# Fitting a minibinder to a Streptomyces DUF6296 protein

The starting design is a 92-residue helical minibinder that rests mainly on its fourth helix, with smaller contributions from the first and third. Its target is a DUF6296 family protein from an unclassified Streptomyces, possibly just one domain of it. All structures and binding outcomes here come from computation, not experiment.

Target sequence: MPRRYELVFPGGLEGGQDTVEVTVTGRTGPGGHPIYEDATGIVQAEISDRSEVRVLATGAGQDPAHGVTARPLAS

Starting binder: SNRNYSPKEAADILETFMRYLYKGKLEKLSEEKLQQAIDVVEKYDPDRAEIIKDYRRAKSKKKKRGYKYLIIAFLGERGKELIREFRRRAAQ

A model of the two together, with the target as the first chain:
Amino acid sequence: MPRRYELVFPGGLEGGQDTVEVTVTGRTGPGGHPIYEDATGIVQAEISDRSEVRVLATGAGQDPAHGVTARPLAS
Amino acid sequence: SNRNYSPKEAADILETFMRYLYKGKLEKLSEEKLQQAIDVVEKYDPDRAEIIKDYRRAKSKKKKRGYKYLIIAFLGERGKELIREFRRRAAQ
């Protein structure tokens, strides 16, 4: 699994894709895949070995996020 | 405060919020307009409204940016659904 991903969020209206860099945490998500997080820890995502993304909510019971994709970063 | 908004008002409020969000200008939205968006969303999806409140409460630009991404991720499609529903109700 890549050490870092770039999460691509829908609606990058200001002339480019709106992206967030995330780094592997060593924790495992509810789907059994590694958890990645941004520098602040606010944006957390579970990313499968097929680069499928589940952005994790801070609140319980929310539906999965839509329209967020992951692009592996070399390192 | 919680207000009852007509379907047209709710659609206009949420559409304005979404426009500022996607243009990267959410910090320029007035506190009144931000509270109106929170009130509209909270009636239908309090967990998603809580993310907007987290954005408002965040003290640093870095944290506000993080919460902005959560709002996009969890409210983007849901917000569009609500706007469509409100516009349908307003047209009846």

On helix 4, the binder's Y69, I72 and A73 gather around the target's strand residue F9. Binder K63, Y67 and L70 meet I42 in a target loop, while F74 lies near target V55. Each step makes two swaps in the reference, the best design so far, so their separate effects usually remain uncertain.

## Helix 4 and its neighbors

What happens with L to T at position 70 and A to F at position 73? The design ranks far lower, with no reliable binding pose. L70 lies against target I42, and A73 against target F9. Threonine offers less nonpolar surface, and phenylalanine may crowd a space that suits alanine.

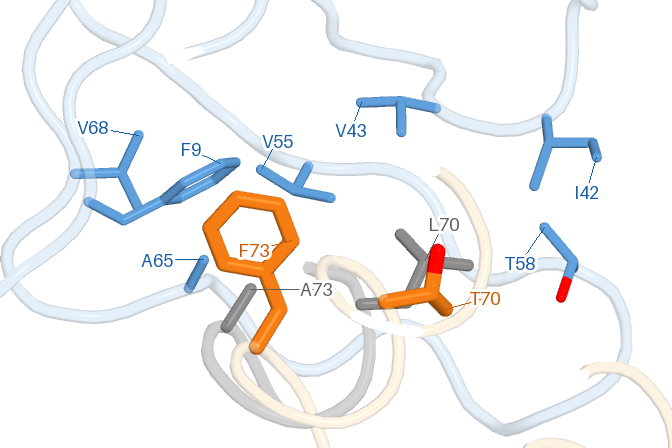
L to T at 70 and A to F at 73 near target F9 and I42, with old side chains gray, new ones orange and target residues blue. In every panel, a dashed line is a polar contact in that particular model; the text counts only contacts that most of the models share.

How about D to E at position 47, on helix 3, with F to L at position 74? These swaps are expected to hurt. Position 47 trades target Q62 for G59. Where F74 spans target V55, L56, A57 and A65, leucine keeps only V55, suggesting that this patch favors a broad ring.

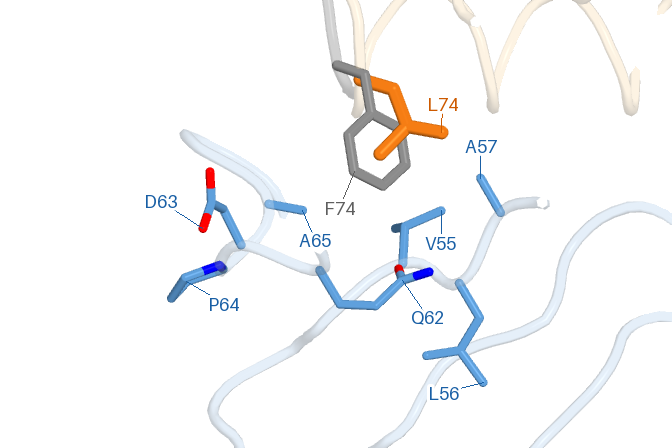
F to L at 74 beside target V55, L56, A57 and A65.

Does the interface take K to L at position 62 and Y to R at position 67? The variant ranks much lower and lacks a dependable pose. The original residues touch target T40 and I42, respectively. Charged, flexible arginine is plausibly a poor substitute for a ring beside isoleucine.

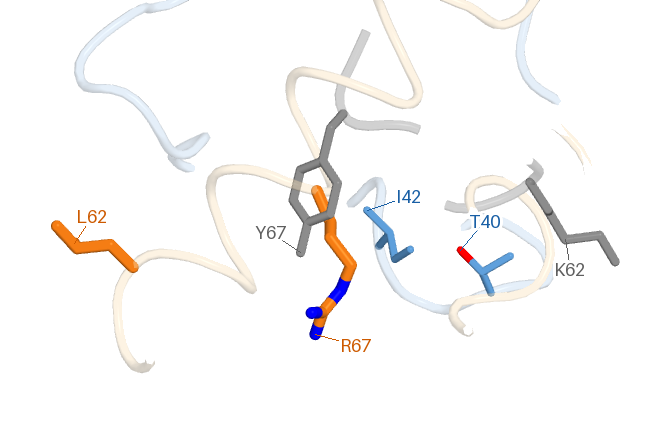
K to L at 62 and Y to R at 67 near target T40 and I42.

And R to M at position 48, with L to E at position 70? This is expected to hurt badly, leaving the placement uncertain. R48, on helix 3, only grazes target Q62 and D63. The likelier problem is glutamate bringing a charge to the greasy contact with target I42.

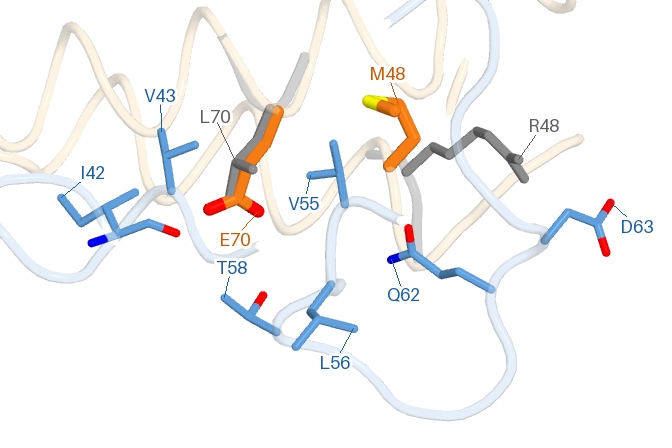
R to M at 48 and L to E at 70, overlaid on the earlier pose near target I42 and Q62.

What comes of Y to N at position 69 and I to Y at position 72? The pair ranks lower. Asparagine keeps target F9 and a hydrogen bond to D18, but loses V20 and the bond to T19's backbone. The new Y72 slides from target F9 and P10 to P10 and G11. Thinner coverage of the nonpolar strands may be the cost.

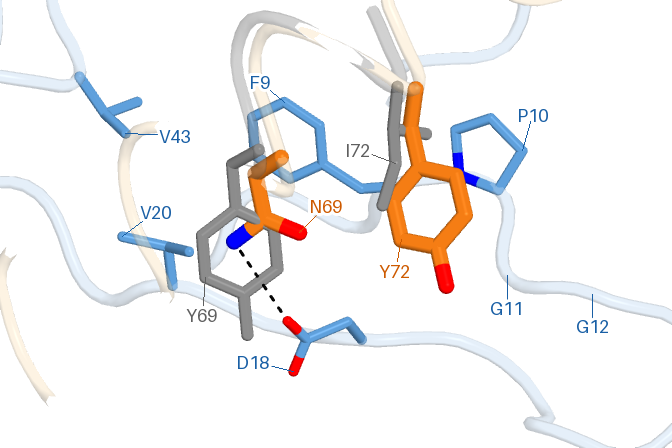
Y to N at 69 and I to Y at 72 around target F9, P10, D18 and V20.

What if we try R to K at position 65 and L to A at position 70? The result ranks far lower, without a trustworthy pose. R65 hydrogen-bonds to the backbone of target T19, which lysine could also do. Alanine, however, is probably too short to cover target I42 as leucine does.

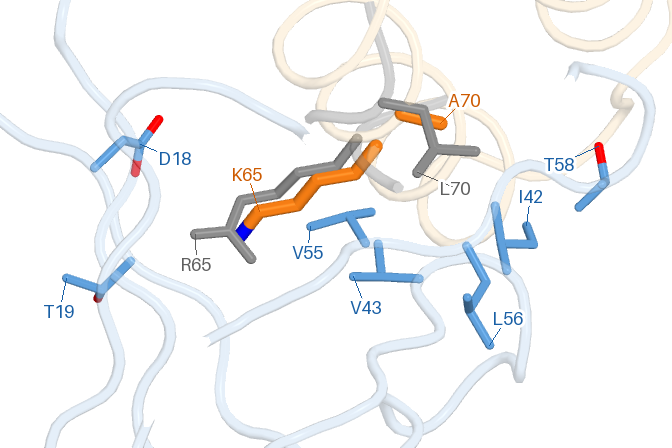
R to K at 65 and L to A at 70 near target T19 and I42.

## Around the target's strands and flanking loops

Where do R to G at position 48 and K to R at position 68 lead? They are expected to help, and the variant becomes the reference. Position 48 remains marginal. K68 only brushes target D18, but arginine forms a salt bridge with it, a natural use for its long, positively charged side chain. Binder L70 also gains target V43, and F74 gains Q62 and P64.

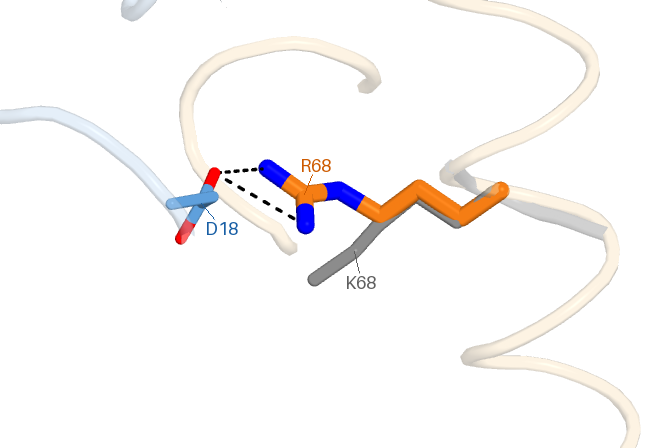
K to R at 68 beside target D18.

How do K to Y at position 23, on helix 1, and K to G at position 63 fare? They rank lower. Tyrosine turns a faint touch on target E14 into close contact and a hydrogen bond, while glycine nearly lets go of target I42. Losing lysine's carbon chain, or loosening the helix with glycine, may outweigh the gain.

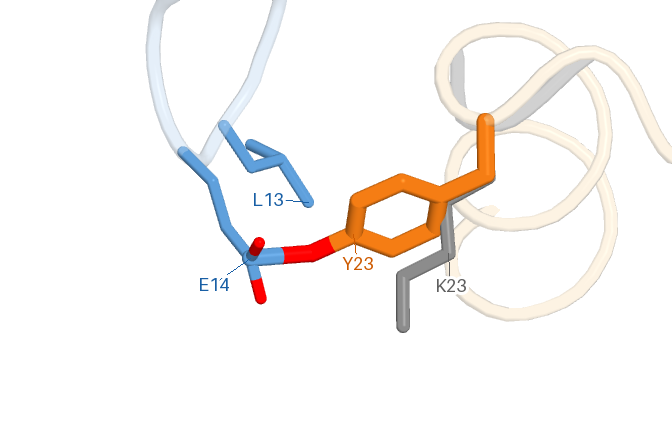
K to Y at 23 next to target L13 and E14.

What about K to V at position 62 and Y to S at position 69? They are expected to hurt greatly, and no clear pose emerges. K62 now hardly reaches target T40, whereas Y69 covers target F9, D18 and V20. Tiny serine probably leaves that central surface bare.

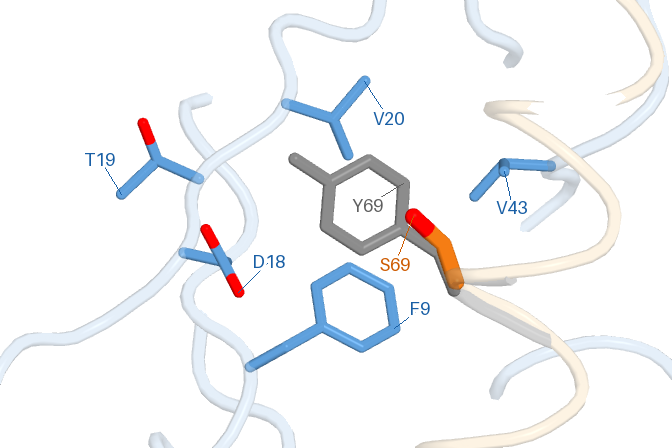
Y to S at 69, overlaid on the earlier pose by target F9, D18 and V20.

What follows from D to Y at position 47 and I to Y at position 72? The design ranks higher and is our new reference. Like the aspartate, Y47 touches target Q62, but it also reaches A57 and hydrogen-bonds to T58. Y72 retains target F9 and P10 and adds V68. The pose shifts, giving binder R65 a salt bridge to target D18. Tyrosine at 72 also appears in the lower-ranked N69 variant, so its value may depend on its neighbors.

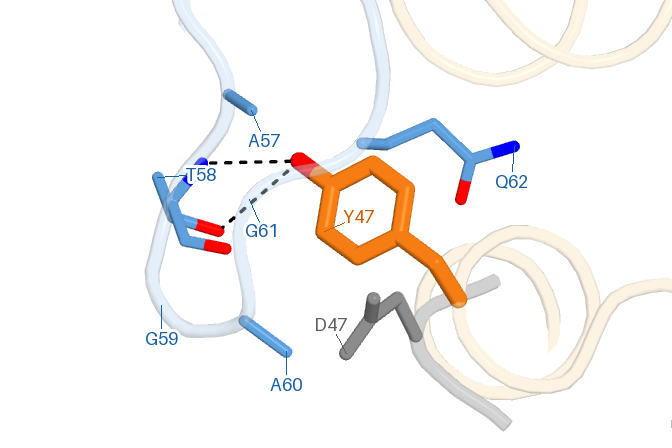
D to Y at 47 along target A57, T58 and Q62.

## The face toward target D18 and F9

What do R to Y at position 65 and R to K at position 78 do? The design ranks much lower. K78, previously a marginal position, gains a salt bridge to target D63. But Y65 keeps neither arginine's bridge to target D18 nor its contact with V20, and the pose moves. The positive charge at 65 seems worth more than the new bridge.

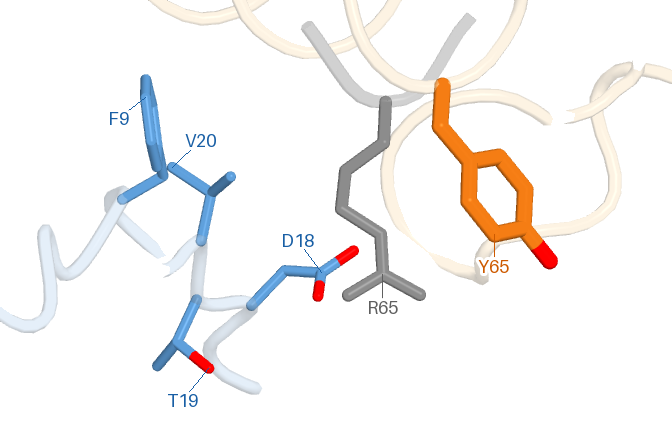
R to Y at 65 near target D18, T19 and V20.

How does the binder respond to Y to H at position 47 and R to E at position 68? The pair is expected to hurt severely. The pose shifts, and neither new residue holds a lasting contact. Histidine drops tyrosine's hold on target A57, T58 and Q62. Glutamate gives up target F9, G11 and D18, and the acidic D18 probably repels it.

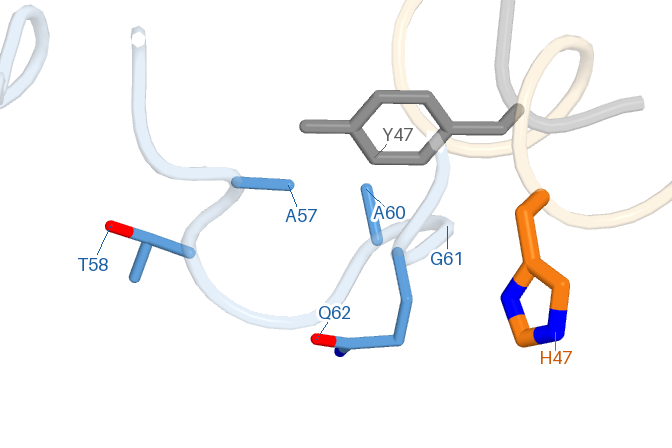
Y to H at 47 beside target A57, T58 and Q62.

And R to Q at position 68, with L to A at position 70? This ranks far lower, with the pose unresolved. Neutral glutamine cannot replace the salt bridge to target D18, and alanine removes much of the side chain covering target I42 and V43. Either could be responsible.

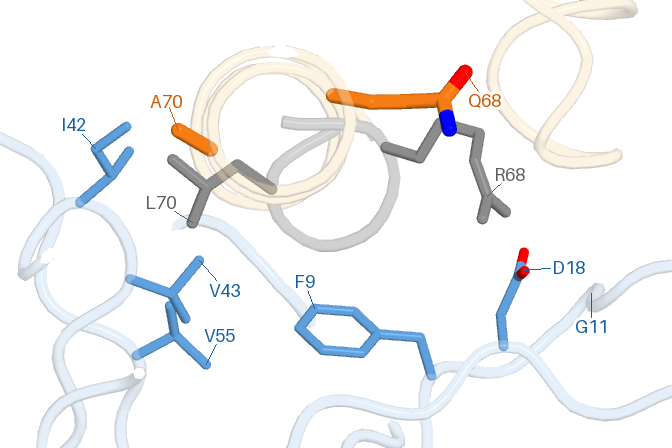
R to Q at 68 and L to A at 70 near target D18, I42 and V43.

What is the effect of R to K at position 65 and Y to F at position 69? These swaps are expected to help, and both join the reference. Lysine preserves the bridge to target D18 and the contact with V20, adding a hydrogen bond to T19's backbone. Y69 by now sits among target L7, F9, V20, V43 and V55; phenylalanine keeps them all and adds V68. Shedding the hydroxyl plausibly suits such an oily pocket. The result also points to alanine at 70 as the trouble in the earlier K65 variant.

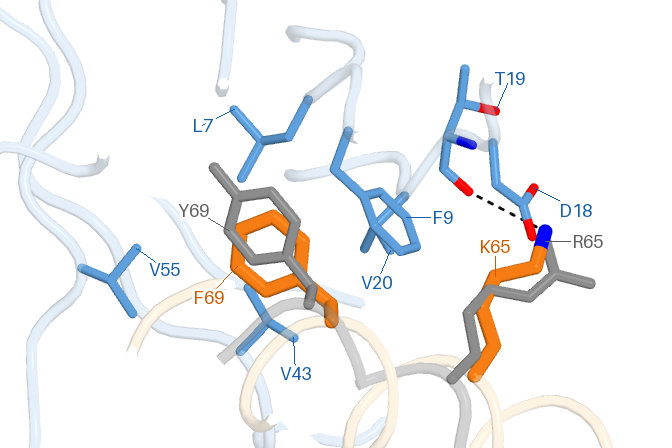
R to K at 65 and Y to F at 69 among target L7, F9, D18 and V20.

What happens given R to F at position 68 and Y to E at position 72? The variant ranks far lower. Phenylalanine loses arginine's links to target D18 and the G11 backbone. Glutamate abandons tyrosine's seat on target F9, P10, G67 and V68, merely skimming G11 and G12 as the pose shifts. Both sites appear to receive the opposite of the chemistry they favor.

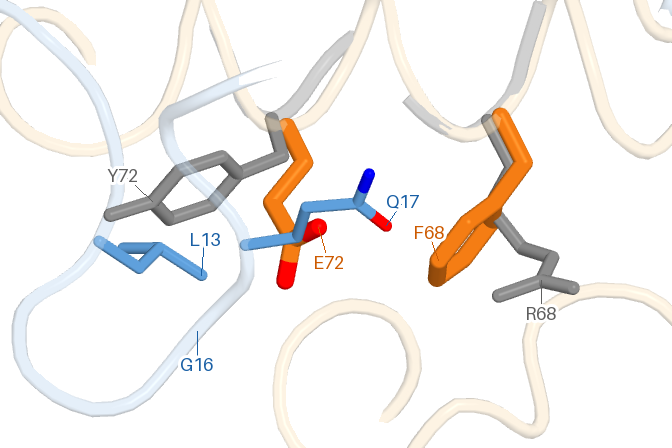
R to F at 68 and Y to E at 72, with the old binder overlaid on the new pose near target L13, G16 and Q17.

How about K to I at position 63 and R to Y at position 68? They are expected to hurt considerably, and the binder finds no convincing placement. K63 lies along target T40 and I42, where shorter, branched isoleucine may fit poorly. Tyrosine can hydrogen-bond, but offers target D18 no positive charge.

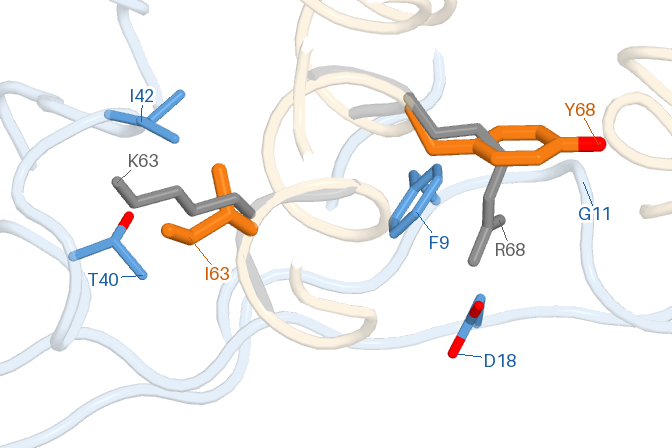
K to I at 63 and R to Y at 68, overlaid on the earlier pose near target D18, T40 and I42.

Where do R to I at position 68 and Y to F at position 72 leave us? The design ranks much lower. Isoleucine makes no sustained contact in place of the bridge to target D18. F72 keeps only target F9, losing P10, G67, V68 and the hydrogen bond to H66's backbone. The hydroxyl may help seat this ring, though losing R68 clouds the comparison.

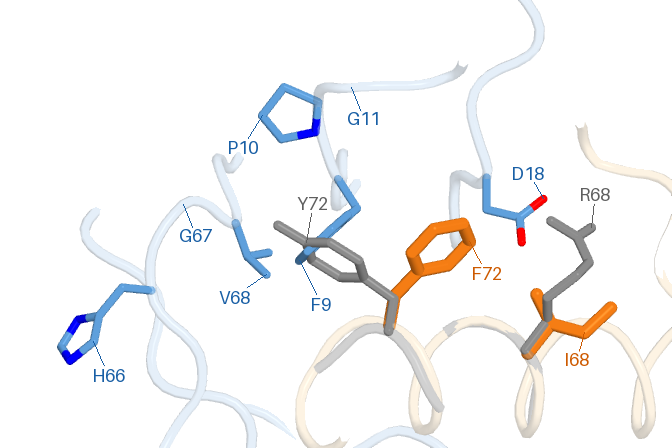
R to I at 68 and Y to F at 72 around target F9, D18 and H66.

## The loops around the rim

What comes of K to M at position 23 and Y to N at position 67? A large drop is predicted: the design ranks far lower and has no secure pose. K23 bonds to target E14 backbone to backbone, which methionine should still allow. That casts suspicion on small, polar asparagine replacing the ring against target I42.

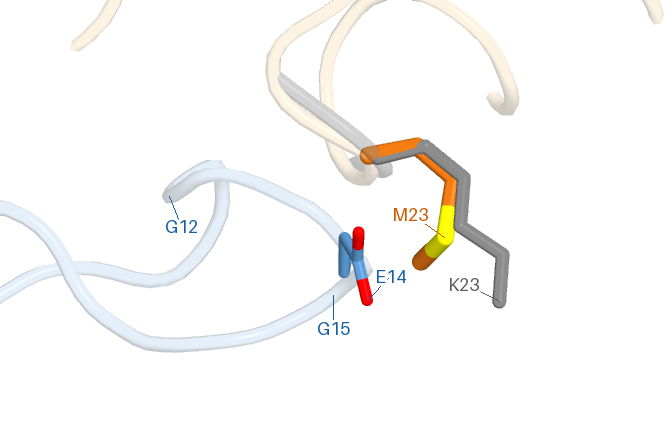
K to M at 23, overlaid on the earlier pose beside target G12, E14 and G15.

And K to L at position 62, with Y to V at position 72? This is expected to hurt substantially. Leucine makes firmer contact with target T40, but valine retains only target F9 from tyrosine's broad footprint. Binder K65 also loses its bridge to target D18. The missing ring seems to cost more than the rim contact returns.

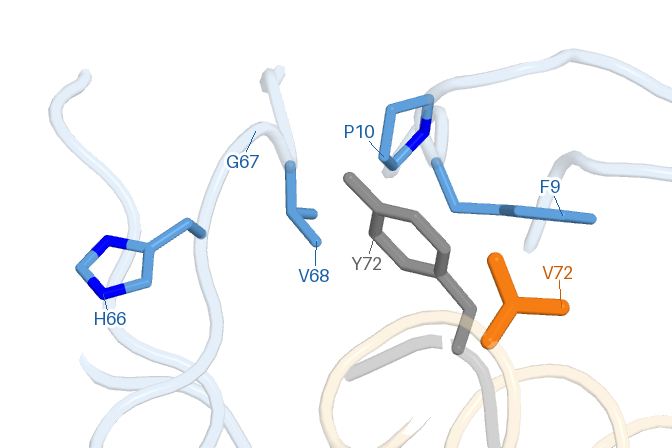
Y to V at 72 near target F9, P10, H66 and V68.

## What this target favors

The best design carries Y47, G48, K65, R68, F69 and Y72 in place of the starting residues. It ranks far higher than the start, with a confidently predicted interface.

Final binder: SNRNYSPKEAADILETFMRYLYKGKLEKLSEEKLQQAIDVVEKYDPYGAEIIKDYRRAKSKKKKKGYRFLIYAFLGERGKELIREFRRRAAQ

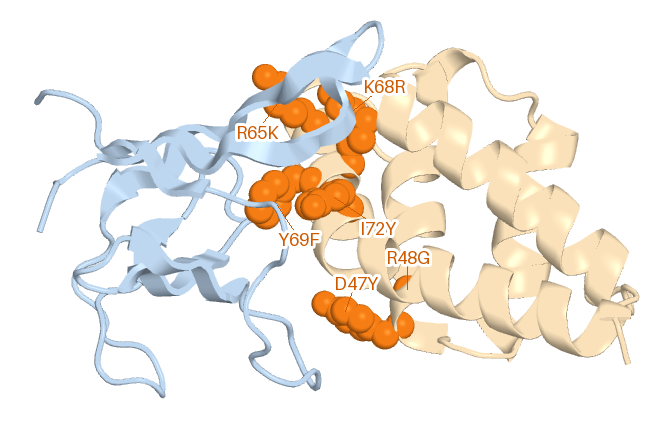
The final complex, with the target pale blue, the binder pale orange and the changed side chains as orange spheres.

The predictions favor a nonpolar center on helix 4. Binder F69 fills the pocket around target L7, F9 and V20, while Y72 spreads over target F9, P10 and V68 and bonds to H66's backbone. Binder Y67 and L70, helped by K63, cover target I42. A73 stays small against target V55, and the rings of F74 and Y47 meet the stretch around target A57.

Beside that center, the predictions favor positive charge facing target D18, from lysine at binder position 65 and arginine at 68. Within the limits of paired swaps, they argue against neutral or acidic residues at those positions, small or polar replacements at 67, 69 and 70, and giving up the ring at 72 or 74 for an extra contact at the rim.